# Side-chain changes in a nanobody against a Flavobacteriaceae cupin domain

The target is a cupin domain-containing protein from Flavobacteriaceae.

Target sequence: MNKNSITDIPIKGLNVTKIFTTDSTETLLISLEKGETFPTHTSPKTTLLVVLEGKIDFHIENKIVTLAKHQCYSFEKNIEHYVTAHKNSRFLIIR

Starting nanobody, numbered sequentially along the chain: DVQLQASGGGSVQAGGSLRLSCVASQNLSDDAVAGWYRQVPGSQRERVALIWEDIIFYAGSVEGRFTISRDNAKNSIYLQMNNLKPEDSAVYYCRANDGGDYWGQGTQVTVSS

Computed backbone of the complex, before any changes:
Amino acid sequence: MNKNSITDIPIKGLNVTKIFTTDSTETLLISLEKGETFPTHTSPKTTLLVVLEGKIDFHIENKIVTLAKHQCYSFEKNIEHYVTAHKNSRFLIIR
Amino acid sequence: DVQLQASGGGSVQAGGSLRLSCVASQNLSDDAVAGWYRQVPGSQRERVALIWEDIIFYAGSVEGRFTISRDNAKNSIYLQMNNLKPEDSAVYYCRANDGGDYWGQGTQVTVSS
């Protein structure tokens, strides 16, 4: 496991980085530029999303959950979702 | 440590095509994050394409013209570049993130008018 700085990854387009991985869990850092979309997908596990900076809309099951810096949202495995960014945003996916 | 070797760059006329290849020294997991980036001198490195699980994402400037793919049996990541434009000229770098973050050495693409 290497030391990483979350802010070393610029917020341009969509970037996905696995920053921590074990046999049972992983943490992804997502950088999403204002106006970009993290396309529709599912998670194989119940997942916690944590917004580190910016503001996003989390689209799931025909609803929109707006999340800003330091807000968290959890969701069940195997449910389709996608994310749009109101501003340049960074968030964690913990699963 | 995984080492990535990029190749396939070269010089082409505008409208032409190139196929970039990136070979990893070790097997990558099926869910590794892979991508291609490019850099023009004096500018920041720009993400061109990303592939992760069933998600593929392209920069708007290349969408419809470039196709990223991977062949896990060959530990390889590809970028098919069609309808090339002079503004696509850059050094292209492949990336793989699979517990660590690994970058290829770059391959030059030059597109002339």

All structures and outcomes described here are computed rather than measured, and real binding may differ.

Variant 1. For this binder, E53Y is predicted to hinder binding. Glu53, in the binder's CDR2 loop, forms a salt bridge with target Arg95, whereas the neutral tyrosine finds no stable contact. Binder Asp31 gains packing against target Lys18, but this apparently does not make up for the lost charge pair. The starting design remains the running best.

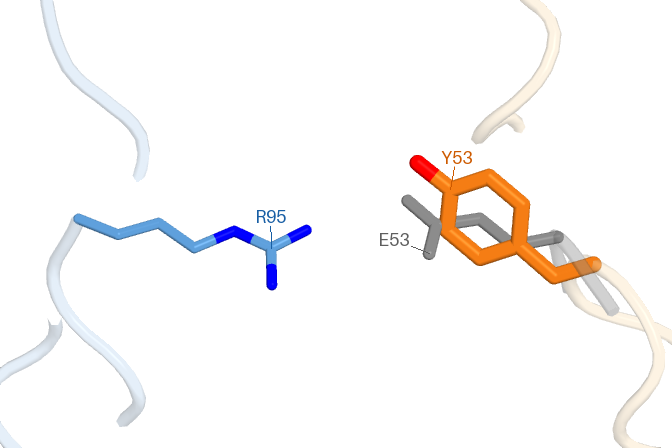
E53Y near target Arg95, with the old side chain in gray, the new one in orange and the target residue in blue. The close-ups each come from a single predicted structure, whose polar contacts are dashed; only those that persist from model to model count as bonds in the text.

Variant 2. The model indicates that D31W/W52L weakens the interface. In CDR1, Trp31 only packs against target Lys18, where Asp31 makes a salt bridge and a backbone hydrogen bond. In CDR2, Leu52 still touches target Val16 and Phe38 but lacks the tryptophan's reach to Leu28 and Arg95. The binder also docks differently, and the loss cannot be assigned to either change alone.

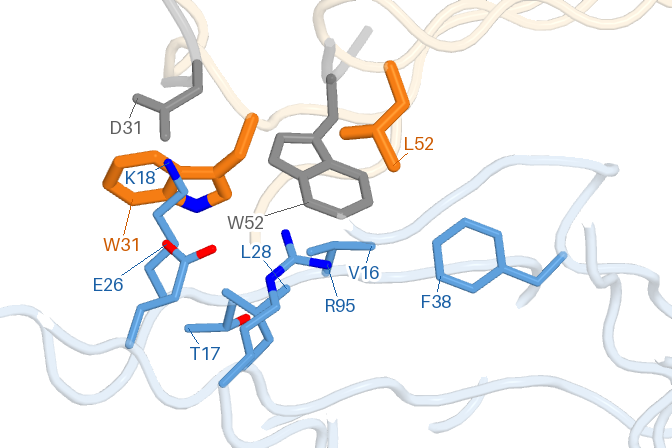
D31W/W52L with target Val16, Lys18, Leu28, Phe38 and Arg95.

Variant 3. Relative to the running best, W52Q/R95H makes the nanobody a far poorer predicted binder. The changes remove both the broad ring of Trp52 and the binder's own Arg95, a CDR3 residue that hydrogen-bonds to target Thr17. The model cannot place this variant reliably, so its new contacts are unknown. Lost aromatic packing is a plausible cause, although the pair does not isolate it.

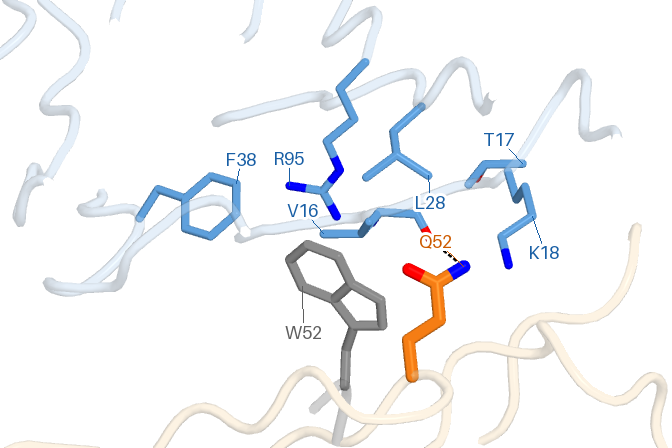
W52Q with target Val16, Leu28, Phe38 and Arg95.

Variant 4. With N97F, the binder is expected to bind much more weakly than the running best. Asn97 in CDR3 lies against target Thr17 and Lys18 and hydrogen-bonds to the Lys18 backbone. No dependable binding geometry emerges with phenylalanine, which suggests that a bulky ring fits poorly in this polar spot.

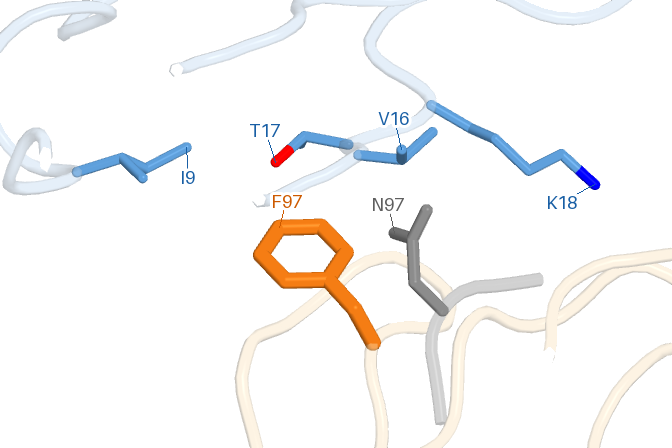
N97F with target Ile9, Val16, Thr17 and Lys18.

Variant 5. For this binder, I55V helps predicted binding. Valine at this CDR2 position touches target Phe38, Pro39 and His41, just as isoleucine does. Elsewhere, binder framework residue Arg47 gains packing and a hydrogen bond with target Asn15. The shorter side chain may let the binder settle more favorably while preserving the hydrophobic contact. This variant becomes the running best.

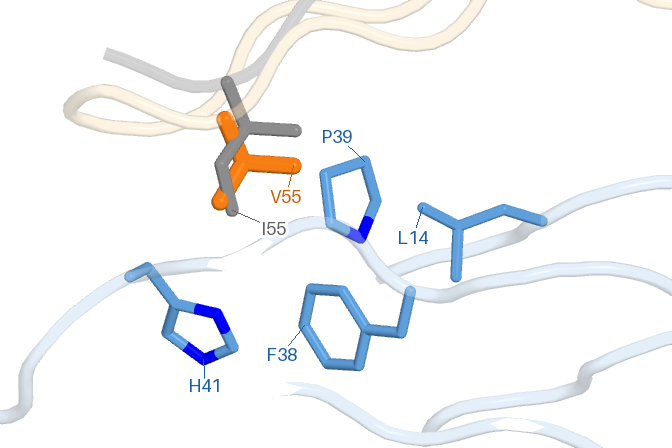
I55V with target Leu14, Phe38, Pro39 and His41.

Variant 6. According to the model, D54P weakens the interface. Asp54 in CDR2 only grazes target His41, and proline packs against it more fully. However, binder Trp52 loses its own contact with His41, and binder Arg47 lets go of target Asn15. Proline restricts the backbone and may bend the loop in a way that costs more than the local packing returns.

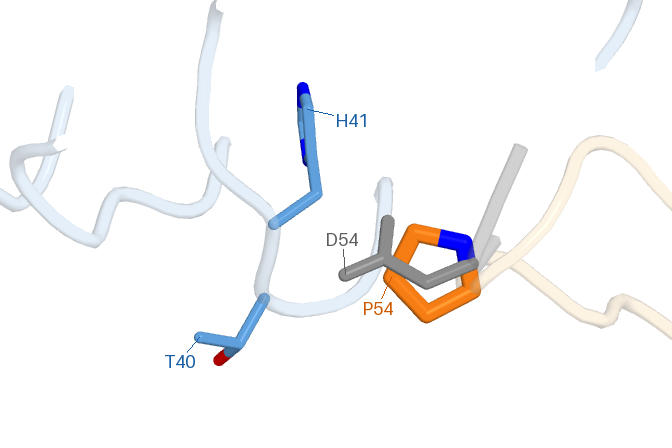
D54P with target Thr40 and His41.

Variant 7. Compared with the running best, W52V gives a poorer binder in the prediction. Trp52 spans target Val16, Leu28, Phe38, His41 and Arg95, of which valine retains only Val16. The binder shifts, and contacts rearrange around its Val33, Tyr37 and Arg47. A hydrophobic side chain alone seems insufficient here, probably because it takes a broad ring to cover the patch.

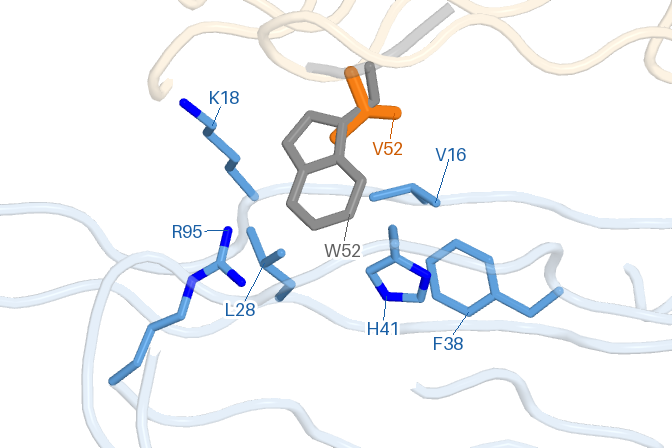
W52V with target Val16, Leu28, Phe38, His41 and Arg95.

Variant 8. The F57R variant is computed to bind more weakly than the running best. Phe57 in CDR2 rests on target Gly13, Leu14 and Glu36. Arginine instead touches target Leu14 and Pro39, forms a salt bridge with Glu36 and hydrogen-bonds to the Thr37 backbone. Binder Asp31 also gains a salt bridge with target Arg95, but binder Arg47 and Leu50 lose packing on target Asn15 and Val16, respectively. The added polar contacts apparently cannot replace the aromatic face and the packing around it.

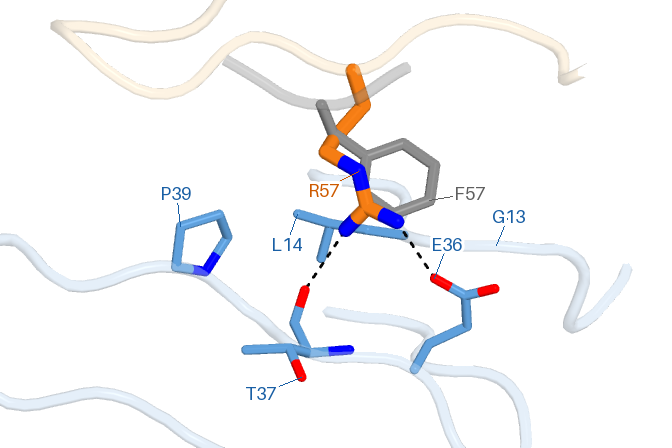
F57R with target Gly13, Leu14, Glu36, Thr37 and Pro39.

Variant 9. For this binder, R95Y is predicted to be binding-neutral. Binder Arg95 hydrogen-bonds to target Asn15 and Thr17, while tyrosine makes no lasting contact. These bonds seem to bring little net benefit, perhaps because water can satisfy the same groups. The change is not carried forward.

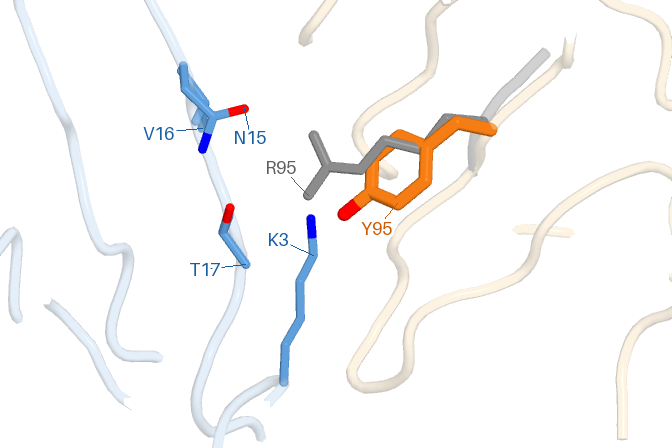
Binder change R95Y with target Lys3, Asn15, Val16 and Thr17.

Variant 10. The model finds that F57W/R95H strengthens the interface. Trp57 keeps the packing on target Gly13, Leu14 and Glu36 and adds a hydrogen bond to Glu36, which its ring NH is suited to donate. His95 gives up the arginine's hydrogen bonds. Binder Leu50 trades target Val16 for Leu14, and binder Asp54 now packs against target His41. The contacts point toward Trp57, but this variant alone cannot divide the credit. Both changes join I55V in the running best.

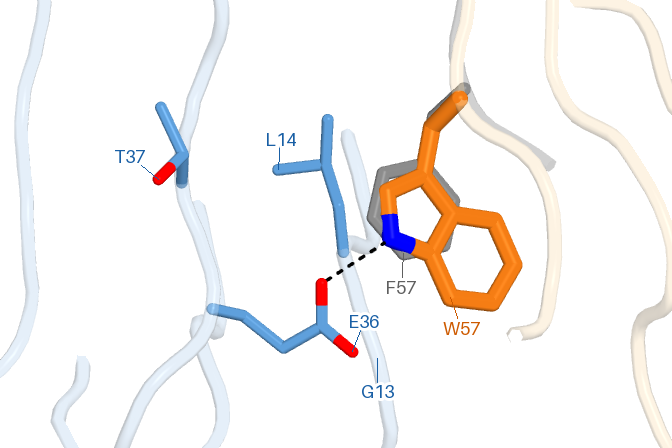
F57W with target Gly13, Leu14, Glu36 and Thr37.

Variant 11. Relative to the running best, L50M yields a roughly equivalent predicted binder. Leu50 in CDR2 sits against target Leu14 and Asn15, and the flexible methionine also reaches Val16. Meanwhile, binder Asp54 and Trp57 lose packing on target His41 and Glu36, respectively. Gains and losses may cancel, and Leu50 is retained.

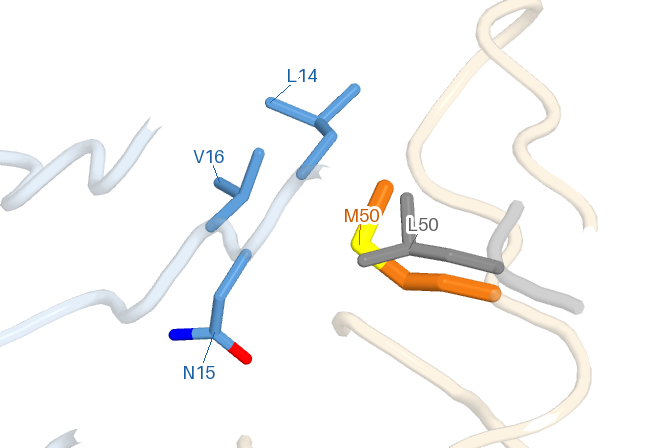
L50M with target Leu14, Asn15 and Val16.

Variant 12. With V33F, predicted binding is much weaker than for the running best. Val33 in CDR1 touches only target Val16. Phenylalanine spreads onto target Leu14 and Asn15 as well, while binder Leu50 loses its contact with Asn15. The ring probably crowds a space that its neighbor already fills.

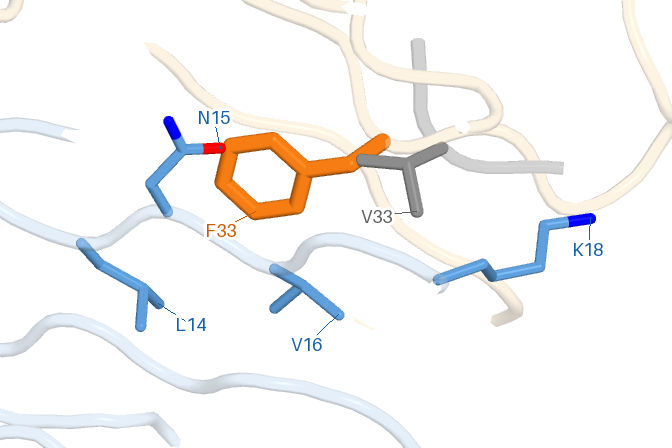
V33F with target Leu14, Asn15, Val16 and Lys18.

Variant 13. For this binder, L50Y is expected to hinder binding severely. Tyrosine packs on target Asn15 and Val16 in place of Leu14 and Asn15, and hydrogen-bonds to the backbone of Leu14 and Val16. Yet binder Arg47 loses its hydrogen bond to target Asn15, and binder Asp54 and Trp57 lose packing on target His41 and Gly13. Unlike methionine, the rigid ring may be unable to fit without disturbing the surrounding interface.

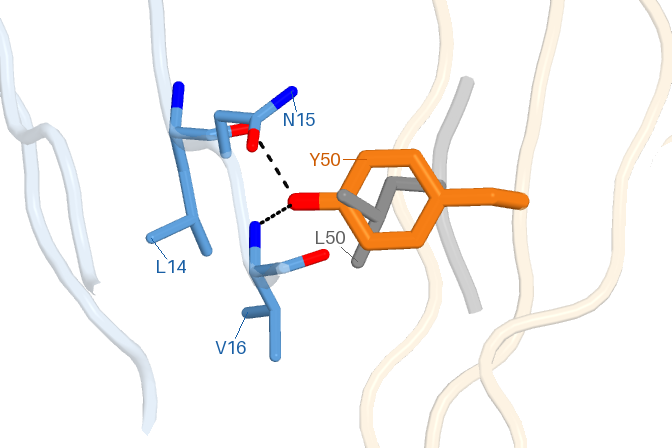
L50Y with target Leu14, Asn15 and Val16.

Variant 14. In the model, N97Y greatly weakens the interface. Tyrosine preserves the asparagine's contact with target Thr17 and the hydrogen bond to the Lys18 backbone, and adds packing on Lys18. The losses lie elsewhere: binder Arg47 and Leu50 no longer pack on target Asn15, nor binder Trp52 on target His41. Together with N97F, this suggests that aromatic bulk here unseats the binder.

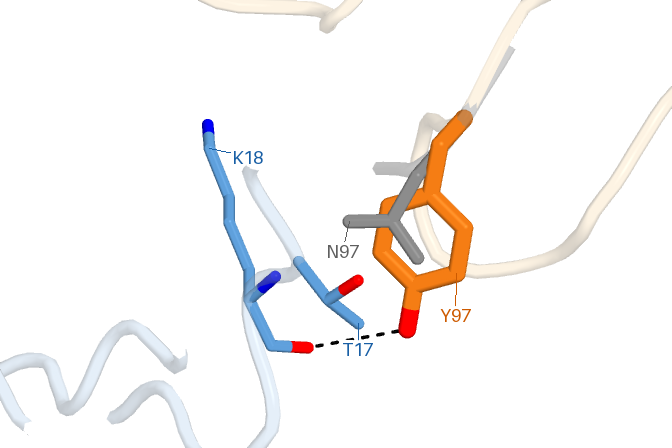
N97Y with target Thr17 and Lys18.

Variant 15. Against the running best, V33E/N97D makes the nanobody a poorer predicted binder. Glu33 still touches target Val16, but places a charge against a hydrophobic side chain. Asp97 stays on target Thr17 and loses the hydrogen bond to the Lys18 backbone, consistent with its lack of a side-chain donor. Binder Arg47 and Leu50 also disengage from target Asn15. Either change, or both, could be responsible.

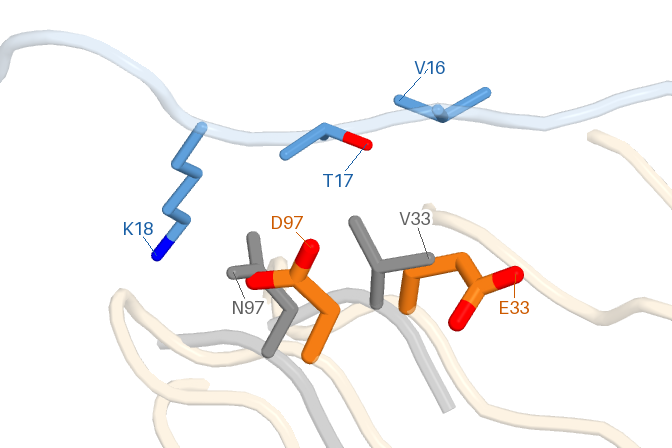
V33E/N97D with target Val16, Thr17 and Lys18.

Variant 16. The D54Q variant is computed to bind more strongly than the running best. Glutamine keeps the aspartate's packing on target His41 and adds a hydrogen bond to target Thr42. Its longer, neutral side chain appears to reach a new partner without disturbing other contacts. The change is carried forward.

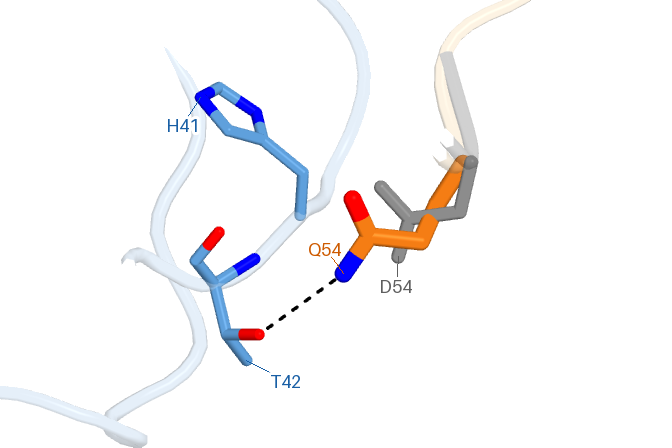
D54Q with target His41 and Thr42.

Variant 17. For this binder, V55I/W57F hinders predicted binding. Both changes restore starting residues. Ile55 touches the same target residues as valine, Phe57 keeps its packing but lacks the hydrogen bond to target Glu36, and binder Trp52 loses contact with target His41. The result agrees with the earlier gains, without separating the two positions.

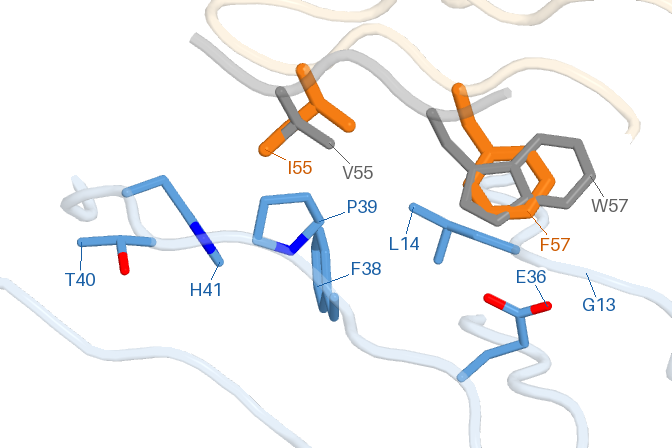
V55I/W57F with target Gly13, Leu14, Glu36, Phe38, Pro39 and His41.

Variant 18. The model suggests that H95R leaves the interface about as strong as before. Where histidine has no persistent contact, arginine recovers the hydrogen bonds to target Asn15 and Thr17, and binder Asp31 gains a backbone hydrogen bond with target Lys18. The neutral result echoes R95Y and implies that F57W supplies the gain in variant 10. His95 stays.

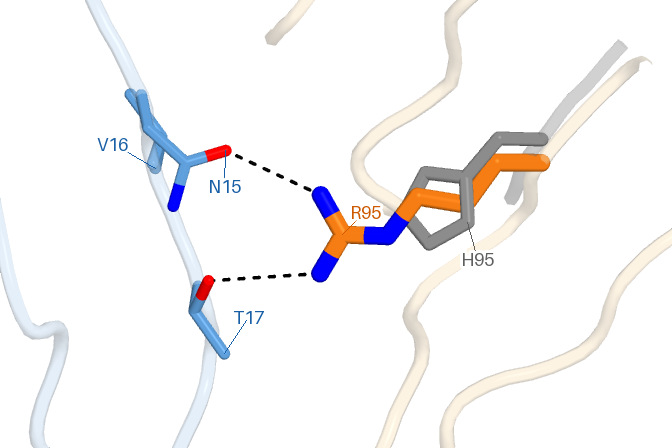
H95R with target Asn15, Val16 and Thr17.

Variant 19. Relative to the running best, D31I/H95R produces a far poorer binder in the prediction. Ile31 packs on target Val16, Thr17 and Lys18 but cannot form the aspartate's salt bridge with Lys18. The binder adopts a different orientation, in which its Arg95 pairs with target Glu33 and Glu36. Since H95R alone is neutral, D31I is the likely cause, alone or in combination. Asp31 may help orient the binder despite lying near the like charge of target Glu26.

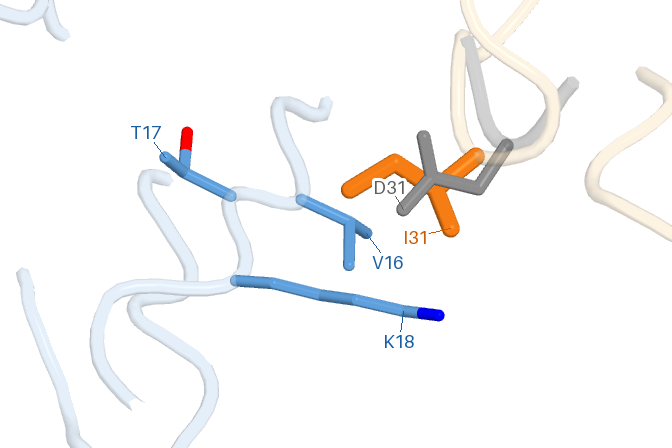
D31I with target Val16, Thr17 and Lys18, the old binder superimposed on the new pose.

The overall best is variant 16, which carries D54Q/I55V/F57W/R95H. It is predicted to be a far better binder than the starting design, and its interface is modelled with confidence.

Final sequence: DVQLQASGGGSVQAGGSLRLSCVASQNLSDDAVAGWYRQVPGSQRERVALIWEQVIWYAGSVEGRFTISRDNAKNSIYLQMNNLKPEDSAVYYCHANDGGDYWGQGTQVTVSS

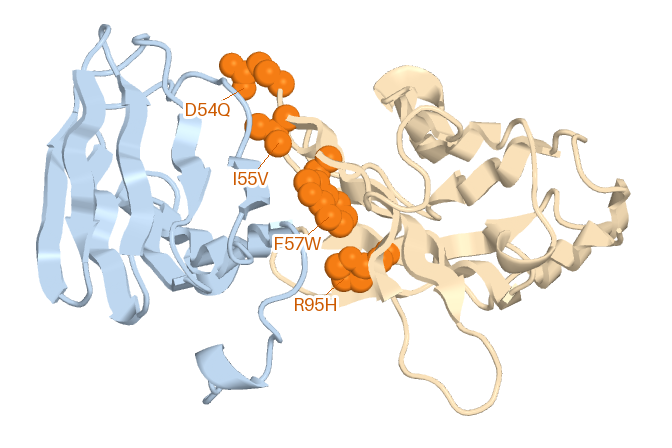
The final complex, with the target in pale blue, the binder in pale orange and the side chains that differ from the start as orange spheres.

Against this target, the predictions favor an interface built around the binder's CDR2. Position 52 calls for a broad aromatic, with tryptophan covering target Val16, Leu28, Phe38, His41 and Arg95. Position 55 suits a compact valine against target Phe38, Pro39 and His41. Position 57 does best with an aromatic that also hydrogen-bonds to target Glu36, and position 54 with a glutamine that reaches target Thr42.

Around this core, the predictions favor acidic residues at binder positions 31 and 53, facing target Lys18 and Arg95, and a small amide at 97 for the Lys18 backbone. Binder Val33 and a leucine or methionine at 50 fit the target strand from Leu14 to Val16. Binder Arg47 hydrogen-bonds to target Lys12, Leu14 and Asn15, and binder Asp98 pairs with target Lys18, though neither is varied here. Binder position 95 tolerates arginine, histidine or tyrosine.

The predictions disfavor aromatic rings at binder positions 33, 50 and 97, a smaller residue at 52, proline at 54, arginine at 57 and removal of the acids at 31 and 53. New local contacts tend not to help when they displace existing ones, particularly those with target Asn15.